Mutating a minibinder against a glycosyl hydrolase sugar-binding domain

The target was a glycosyl hydrolase family 2 sugar-binding domain-containing protein from a Verrucomicrobiales bacterium.

Target sequence: MRWHAIGPFDNSNRAGFDMIFPPENEINLNAEYKGKKGMTKWQPIESYDPFGKIDFNKPFGLLKESVAYAYTEFESSSARSAELRLGCKNAWKVWLNGKFIFGRDEYHRGQRIDQYKMDIDLIKGNNTILVKACQNEQTEEWTVQWEFQLRICNQSGVAILASNRMPTPTKKQTDRRPRRPKKS

Starting design: MTLDEMLDEFDIPVYAKVNEDGELIFYETEEAADKDDEDQQMLILPVKPGISDEELFEVIEELYYNYSNQ

A model of the two together, with the target as the first chain:
């Protein structure tokens, strides 16, 4: 999936989960908004792993008390039941086609792939997905993650591929990556 | 083909082990994998005890399809 990210917005006193920042009202990929650190606008964001992890620390740095959003479009060939599966350590919300699906207002509960499973209905054609992810005030080493993973599948966990999916970007590689040595 | 070679075949930059209970467990770091650090297990897939390399390759290929081709 091709994602765009925008942020940071304020999360002082963990209030950002309930605050409505501009992306929640309307998606306009050309818009600029006043954020926590001055003007912000939508930018492309890519995953660097095979599980599709979106890491907000990459574009925004290691921030605290911050909110970011990620947006993607998912084209479906048919209207169908599906599952939205999300992994996120911190507070988060998800919208499908502008409608709030679910969220968790809790921090540092561990993160796993397919951690949360939500029943959804895809429409035929373009479906929009918006993810909100919060980072709080805590500074302990284990609190640094500001990221999520999301995928669309059937109830058995088999992937449902968007017809508008991007192929994984191919970088020219002249050699295979060296084998990792076993430490012990 | 080793598990490391399978991960490299799909350009999967993580560490993985199959435990005695037939679970395929993924870790972000080599240190976490060496310690079997339960707090750093990013994905756990039930496979089977004593899974063959050929069967394991099929699991890794299916994982690539289900997660990275979106």
């Amino acid at each position: 999936m091709r994602w765009h990210a925008i942020g940071p917005f304020d999360n002082s006193n963990r209030a950002g989960f309930d605050m409505i920042f501009p992306p929640e009202n309307e998606i306009n990929l050309n818009a600029e908004y006043k954020g926590k650190k001055g003007m912000t606008k939508w930018q492309p964001i890519e995953s660097y792993d095979p599980f599709g992890k979106i890491d907000f620390n990459k574009p925004f740095g290691l921030l605290k008390e911050s909110v970011a959003y990620a947006y993607t479009e998912f084209e479906s060939s048919s209207a169908r039941s599906a599952e939205l599966r999300l992994g996120c350590k911190n507070a988060w919300k998800v919208w499908l086609n502008g409608k709030f699906i679910f969220g968790r207002d809790e921090y540092h509960r561990g993160q796993r792939i397919d951690q949360y499973k939500m029943d959804i209905d895809l429409i035929k054609g373009n479906n929009t997905i918006l993810v909100k992810a919060c980072q709080n005030e805590q500074t302990e080493e284990w609190t640094v993650q500001w990221e999520f993973q999301l995928r669309i599948c059937n109830q058995s966990g088999v992937a449902i591929l968007a017809s508008n999916r991007m192929p994984t970007p191919t970088k020219k590689q002249t050699d295979r990556r060296p084998r990792r040595p076993k430490k012990s | 083909m080793t598990l490391d070679e399978m991960l490299d075949e799909f350009d999967i930059p993580v560490y993985a082990k199959v435990n005695e209970d037939g679970e395929l467990i993924f870790y972000e770091t080599e240190e976490a994998a060496d310690k079997d650090d339960e707090d750093q297990q990013m994905l756990i897939l039930p496979v089977k005890p004593g899974i063959s390399d050929e069967e394991l390759f099929e699991v890794i290929e299916e994982l690539y399809y289900n997660y990275s081709n979106q």

The starting design was a 70-residue minibinder of helices, strands and loops, with no reliably predicted position on the target. All structures were computed, and each effect came from comparing modelled interfaces, with nothing measured.

1. Binding was evaluated for P13K, M42Q and Y67N, which together were predicted to hurt it. They replaced a loop proline, a methionine in the third strand and a tyrosine in the third helix with more polar residues. Neither this variant nor the start had a dependable placement, so contacts could not explain the decline. The start remained the running best.

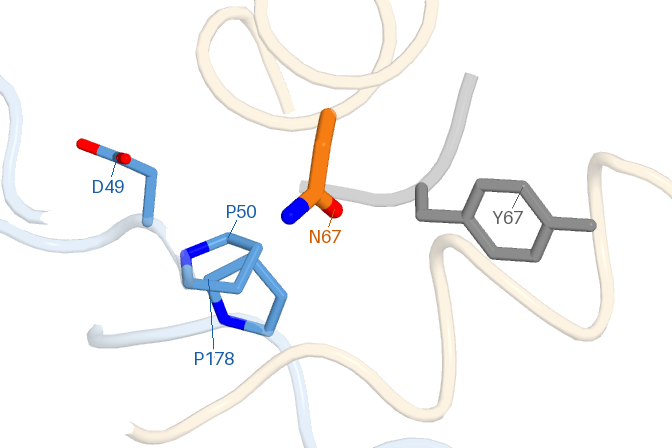
Y67N near target D49, P50 and P178, with the old binder overlaid on the new pose; in close-ups the old side chain is gray, the new one orange and the target's residues blue. Dashes in these pictures mark polar contacts in a single prediction; the text follows the consensus of the predictions, so the two can differ.

2. For L7A and E30K, the call was that predicted binding went down. One mutation shortened a leucine in the first helix, and the other reversed a charge in the second. The binder still had no clear position, leaving the cause unknown, and both were discarded.

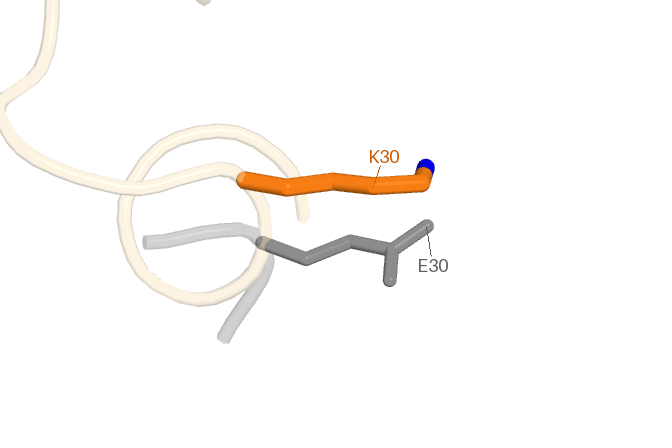
E30K, with the old binder overlaid on the new pose and no target residue near enough to draw.

3. The predicted change in binding for I12L, F57Y and N69L was an increase. The binder now had a defined pose. Its L69, in the C-terminal loop, lay against target L161, while the backbone there hydrogen-bonded to target R165. Binder L12 only grazed target P50, and binder Y57, in the third helix, made no lasting contact. Pairing one leucine with another buries nonpolar surface, which made N69L a plausible contributor, although it was never tested alone. All three mutations entered the running best.

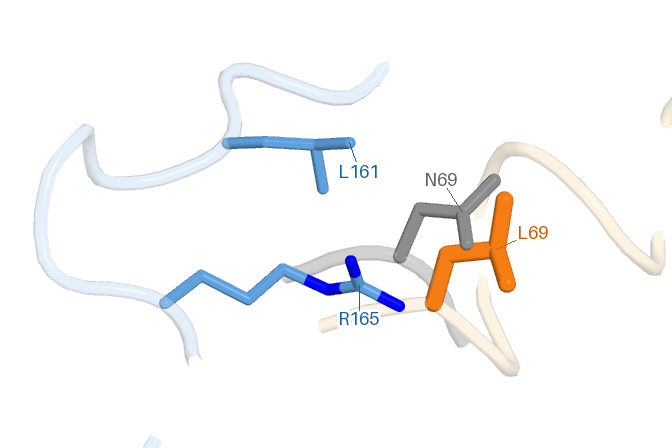
N69L with target L161 and R165.

4. Binding was assessed for L63F, S68V and Q70Y, which were predicted to hurt it badly. In the running best, L63 of the third helix had rested on target F51, and S68 had hydrogen-bonded to the backbone of target P50. The binder's terminal Q70 had packed against target R151 and formed hydrogen bonds with the backbones of target M1 and I152. The variant had no reliable pose. Larger side chains may have crowded this region, or the glutamine's amide may have been missed, but the effects could not be separated. None was kept.

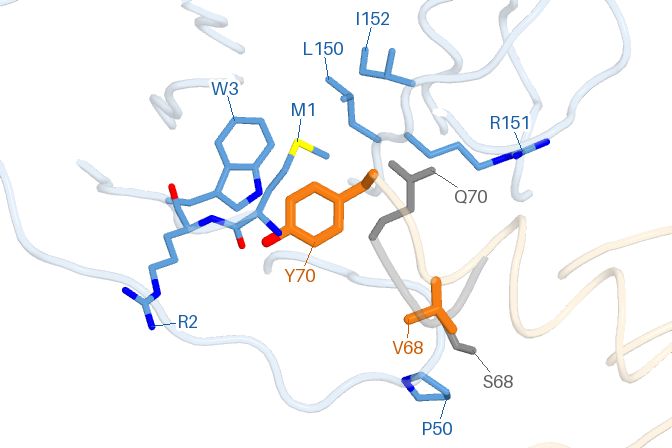
Q70Y and S68V overlaid on the earlier pose, with target M1, R2, W3, P50, L150, R151 and I152.

5. For I44D, the call was that predicted binding fell sharply. Binder I44, in the third strand, had only brushed target R112, yet this single mutation left the binder without a defined position. An aspartate beside an arginine might look attractive, but it favors strands much less than isoleucine does and is costly to bury. The isoleucine may therefore have supported the binder's own fold, and it was retained.

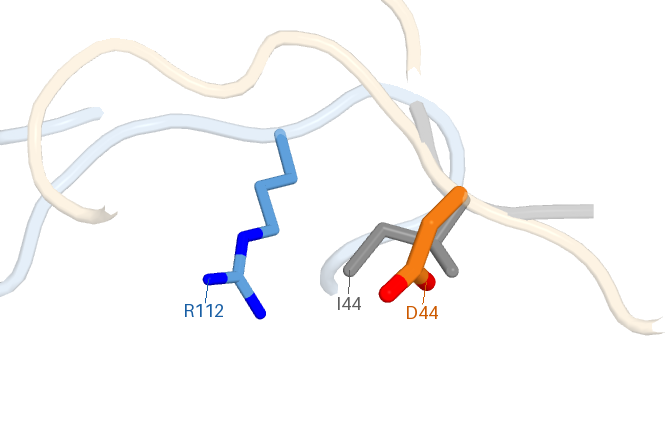
I44D overlaid on the earlier pose, with target R112.

6. The predicted change in binding for Y57F, L63F and L69N was a decrease. This variant undid two mutations from variant 3 and again enlarged binder L63, which had packed on target F51. Binder Y57 had no stable contact to lose, whereas L69 had rested against target L161. The pose became uncertain. That fitted a preference for leucine at both 63 and 69 without establishing either, and the running best stood.

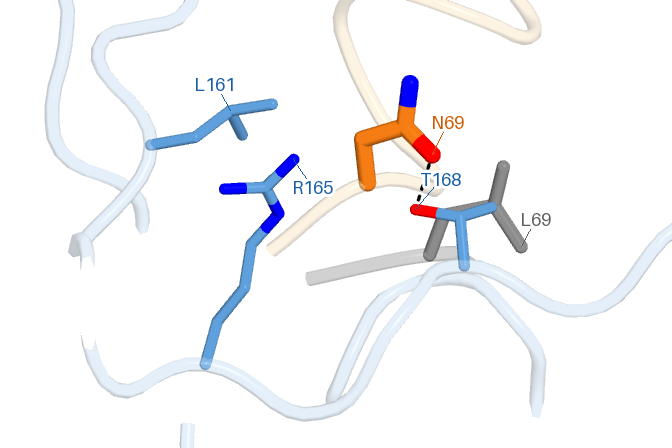
L69N with target L161, R165 and T168.

7. Binding was evaluated for E9R, D39S and Y67M, which were predicted to weaken it greatly. Binder E9, in the first helix, and D39, in a loop, had made no persistent contact. Binder Y67 had packed among target F51, I113, D114 and R151, hydrogen-bonding to D114 and R151 as well. Methionine offers neither a flat ring nor a hydroxyl, so losing the tyrosine was the likeliest reason that no clear pose remained. The set was dropped.

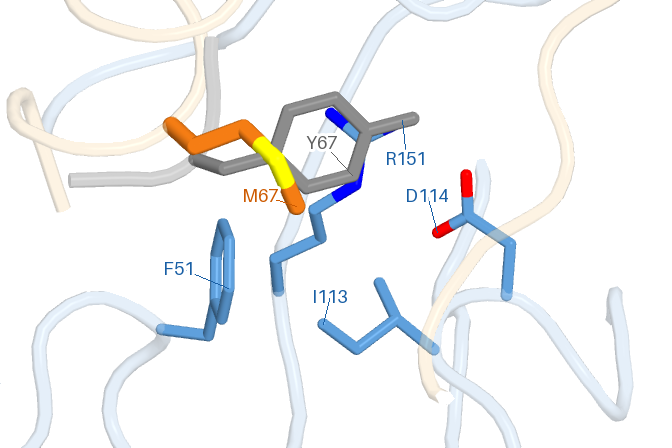
Y67M overlaid on the earlier pose, with target F51, I113, D114 and R151.

8. For Q41F, D53Q and N66M, the call was a steep fall in predicted binding. The binder's loop residue Q41 had hydrogen-bonded to target R112 through both backbone and side chain. In the third helix, D53 had no regular partner, while N66 had packed on target V158 and A159, bonding to the backbone of A159 and, through its own backbone, to target R151. Phenylalanine and methionine lack the amide groups of the residues they replaced, which may explain why the placement was lost. Nothing was carried forward.

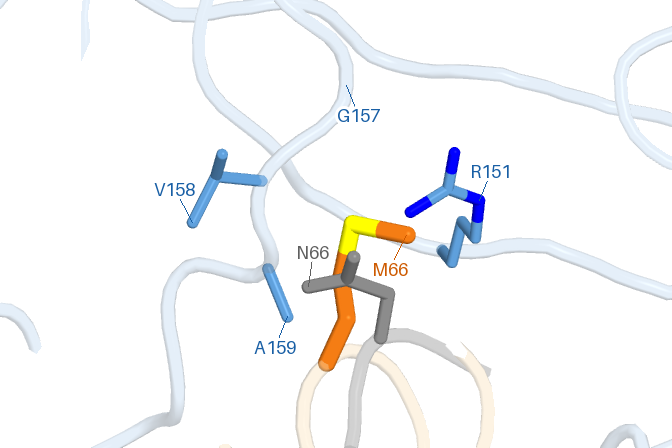
N66M overlaid on the earlier pose, with target R151, G157, V158 and A159.

9. The predicted change in binding for E28R, D53H and Y57N was a large decrease. Binder E28, in a loop, had formed a salt bridge with target K53, so an arginine there would have brought two positive charges together. Binder D53 and Y57 had not held any target contact, though changing them could have disturbed the third helix. Either effect might have accounted for the variant's lack of a clear pose, and it was set aside.

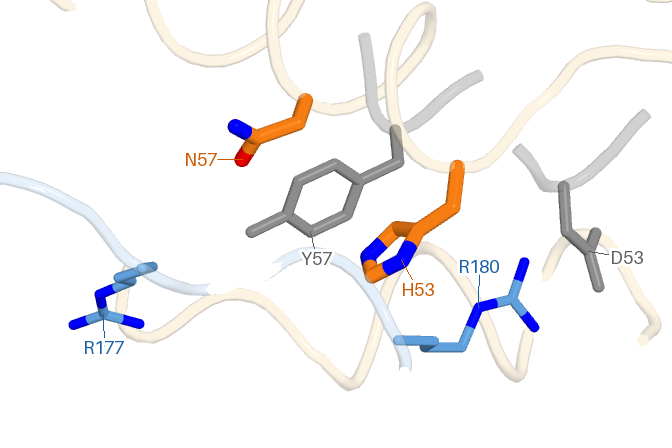
D53H and Y57N overlaid on the earlier pose, with target R177 and R180.

10. Binding was assessed for V14K, E58D and S68A, which were predicted to help it. The binder's loop residue 14 gave up faint contacts with target P50 and F51, and helix residue 58 still had no steady partner. Binder A68 lost the serine's hydrogen bond and only skimmed target P50 and T168. The pose also moved, bringing binder P13 onto target F51 and binder M42 onto target I113. That nonpolar packing may have outweighed two apparent costs: binder E38 lost a backbone hydrogen bond to target R112, and binder E28 approached the similarly charged target E147. All three mutations joined the running best.

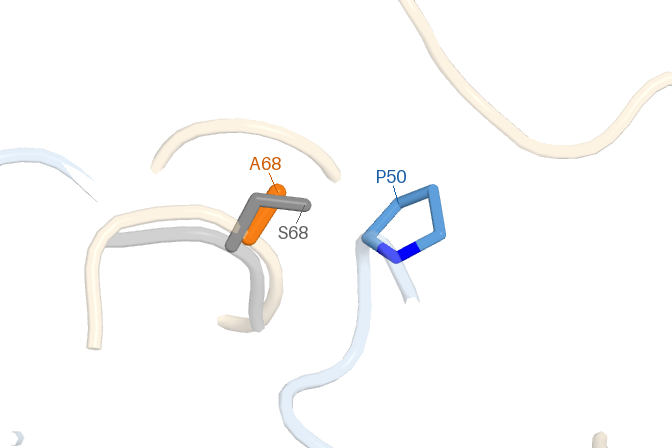
S68A with target P50, the old binder overlaid on the new pose.

11. For F26T, E38L and Q70E, the call was that predicted binding dropped steeply. Binder F26, in the second strand, had packed on target F51, and threonine is too small to reproduce that ring contact. Binder E38 had only light contact with target R112. Binder Q70 had bonded to the backbone of target I152, and a glutamate side chain cannot donate a hydrogen bond as glutamine can. The pose was no longer dependable, with no single mutation clearly responsible, and the running best was unchanged.

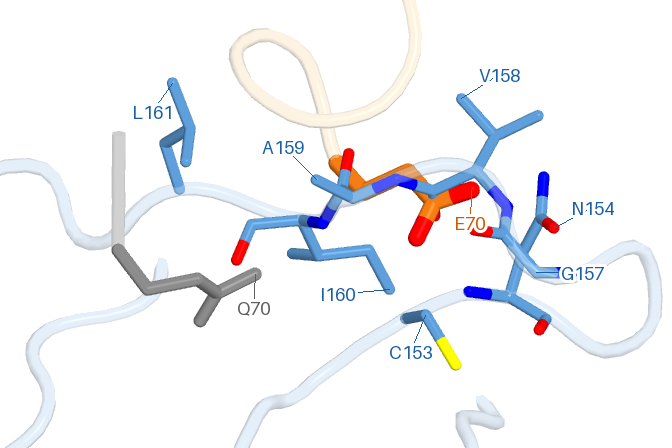
Q70E overlaid on the earlier pose, with target C153, N154, G157, V158, A159, I160 and L161.

12. The predicted change in binding for E30A, Y65Q and Y67L was a large decrease. Binder E30 had made no consistent contact, and Y65, in the third helix, had just reached target A159. Leucine at 67 could not supply the tyrosine's hydroxyl to target D114 and R151, and the binder again lacked a defined position. Asparagine, methionine and leucine at 67 had now each accompanied a decline, though always alongside other mutations. This set was also discarded.

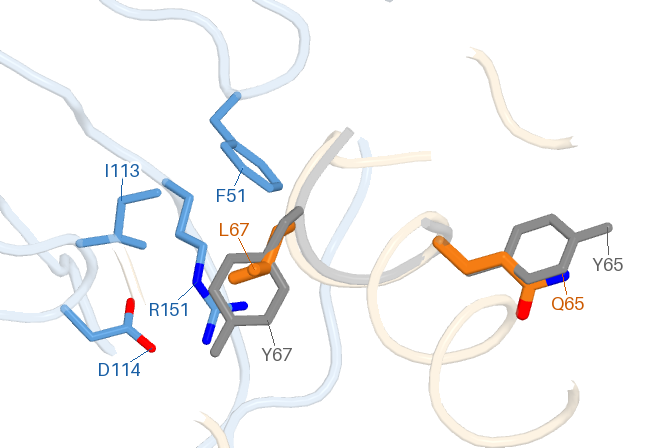
Y67L and Y65Q overlaid on the earlier pose, with target F51, I113, D114 and R151.

13. Binding was evaluated for N19T, which was predicted to help it greatly. Neither residue at this position in the binder's first strand kept contact with the target, so direct contacts did not explain the gain. The pose did shift. Threonine generally suits strands better than asparagine does, and it may have adjusted how the binder presented its binding face. It was carried forward.

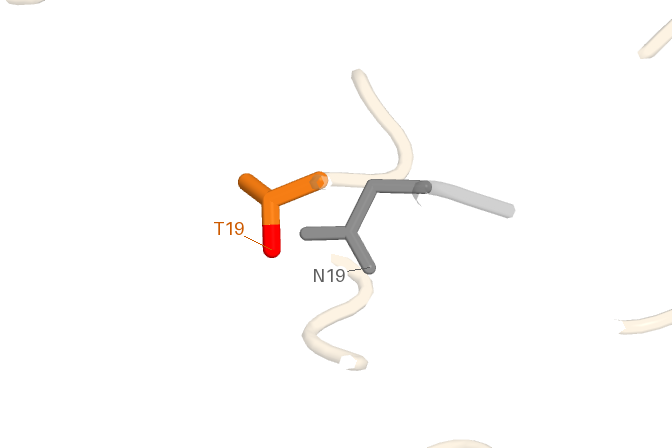
N19T, with no target residue near enough to draw.

14. For D11G and E54D, the call was that predicted binding went up. The binder's loop residue D11 had packed against target K172 and formed a salt bridge with it, whereas G11 merely grazed target P50. Binder residue 54, in the third helix, had no lasting contact in either form. The contacts offered no obvious reason for the gain, although glycine may have let the loop settle more comfortably. Both mutations entered the running best.

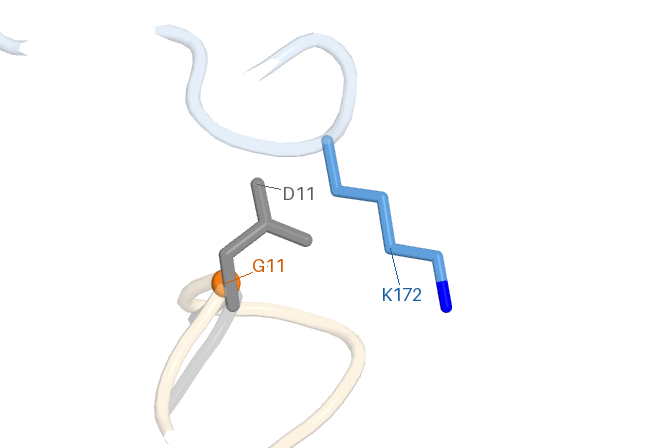
D11G with target K172.

15. The predicted change in binding for D8K, Q41M and A68V was a large decrease. Binder residue 8, in the first helix, had no regular partner before or after, and M41 kept the backbone hydrogen bond to target R112. Binder V68 packed on target P50 and F51, where alanine had only skimmed P50, and binder M42 gained packing on target K53 and I113. Added contact thus came with a poorer prediction, for no evident reason. Valine at 68 had also featured in variant 4 and may have been too bulky, but it was never isolated. The mutations were not kept.

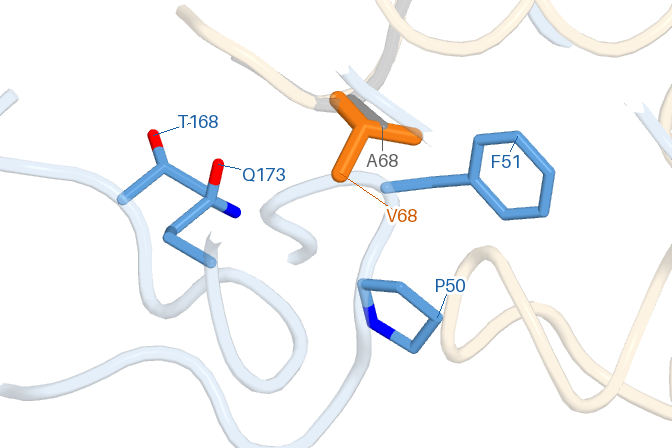
A68V with target P50, F51, T168 and Q173.

The overall best was variant 14, which carried D11G, I12L, V14K, N19T, E54D, F57Y, E58D, S68A and N69L. It had a confidently modelled interface and was predicted to bind far better than the start.

Final design: MTLDEMLDEFGLPKYAKVTEDGELIFYETEEAADKDDEDQQMLILPVKPGISDDELYDVIEELYYNYALQ

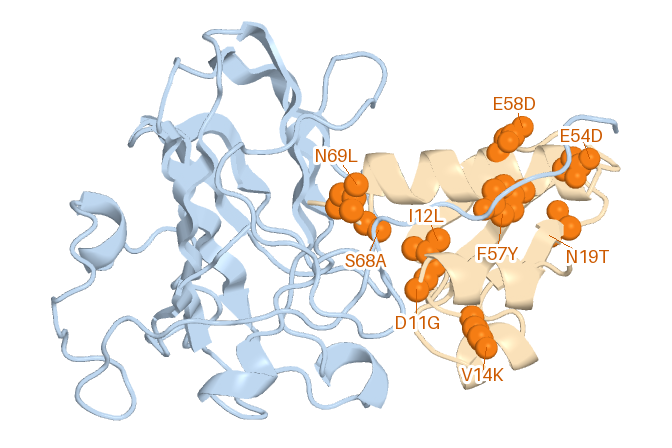
The whole final complex, with the target pale blue, the binder pale orange and side chains that differ from the start as orange spheres.

The predictions favored a nonpolar cluster around target F51, supplied by binder L12, P13, F26, M42, L43 and L63. Binder M42 also made a backbone-to-backbone hydrogen bond with target I113, and binder I44 packed on target R112. Tyrosine at binder 67 appeared central, combining packing on target F51 and I113 with hydrogen bonds to target D114 and R151. Nearby, the predictions favored amides at binder 66 and 70 for the backbones of target A159 and I152, a small residue at 68, and leucine at 69 against target L161. Acidic binder residues E28, D39 and E61 paired with target K53, R109 and R177 respectively, and binder Y65 also engaged R177.

The firmest predicted preferences, each from a single mutation, were threonine over asparagine at binder 19 and isoleucine over aspartate at 44. More tentatively, the predictions argued against losing the rings at binder 26 and 67, replacing the amides at 66 and 70, or introducing arginine at 28, phenylalanine at 63 or valine at 68.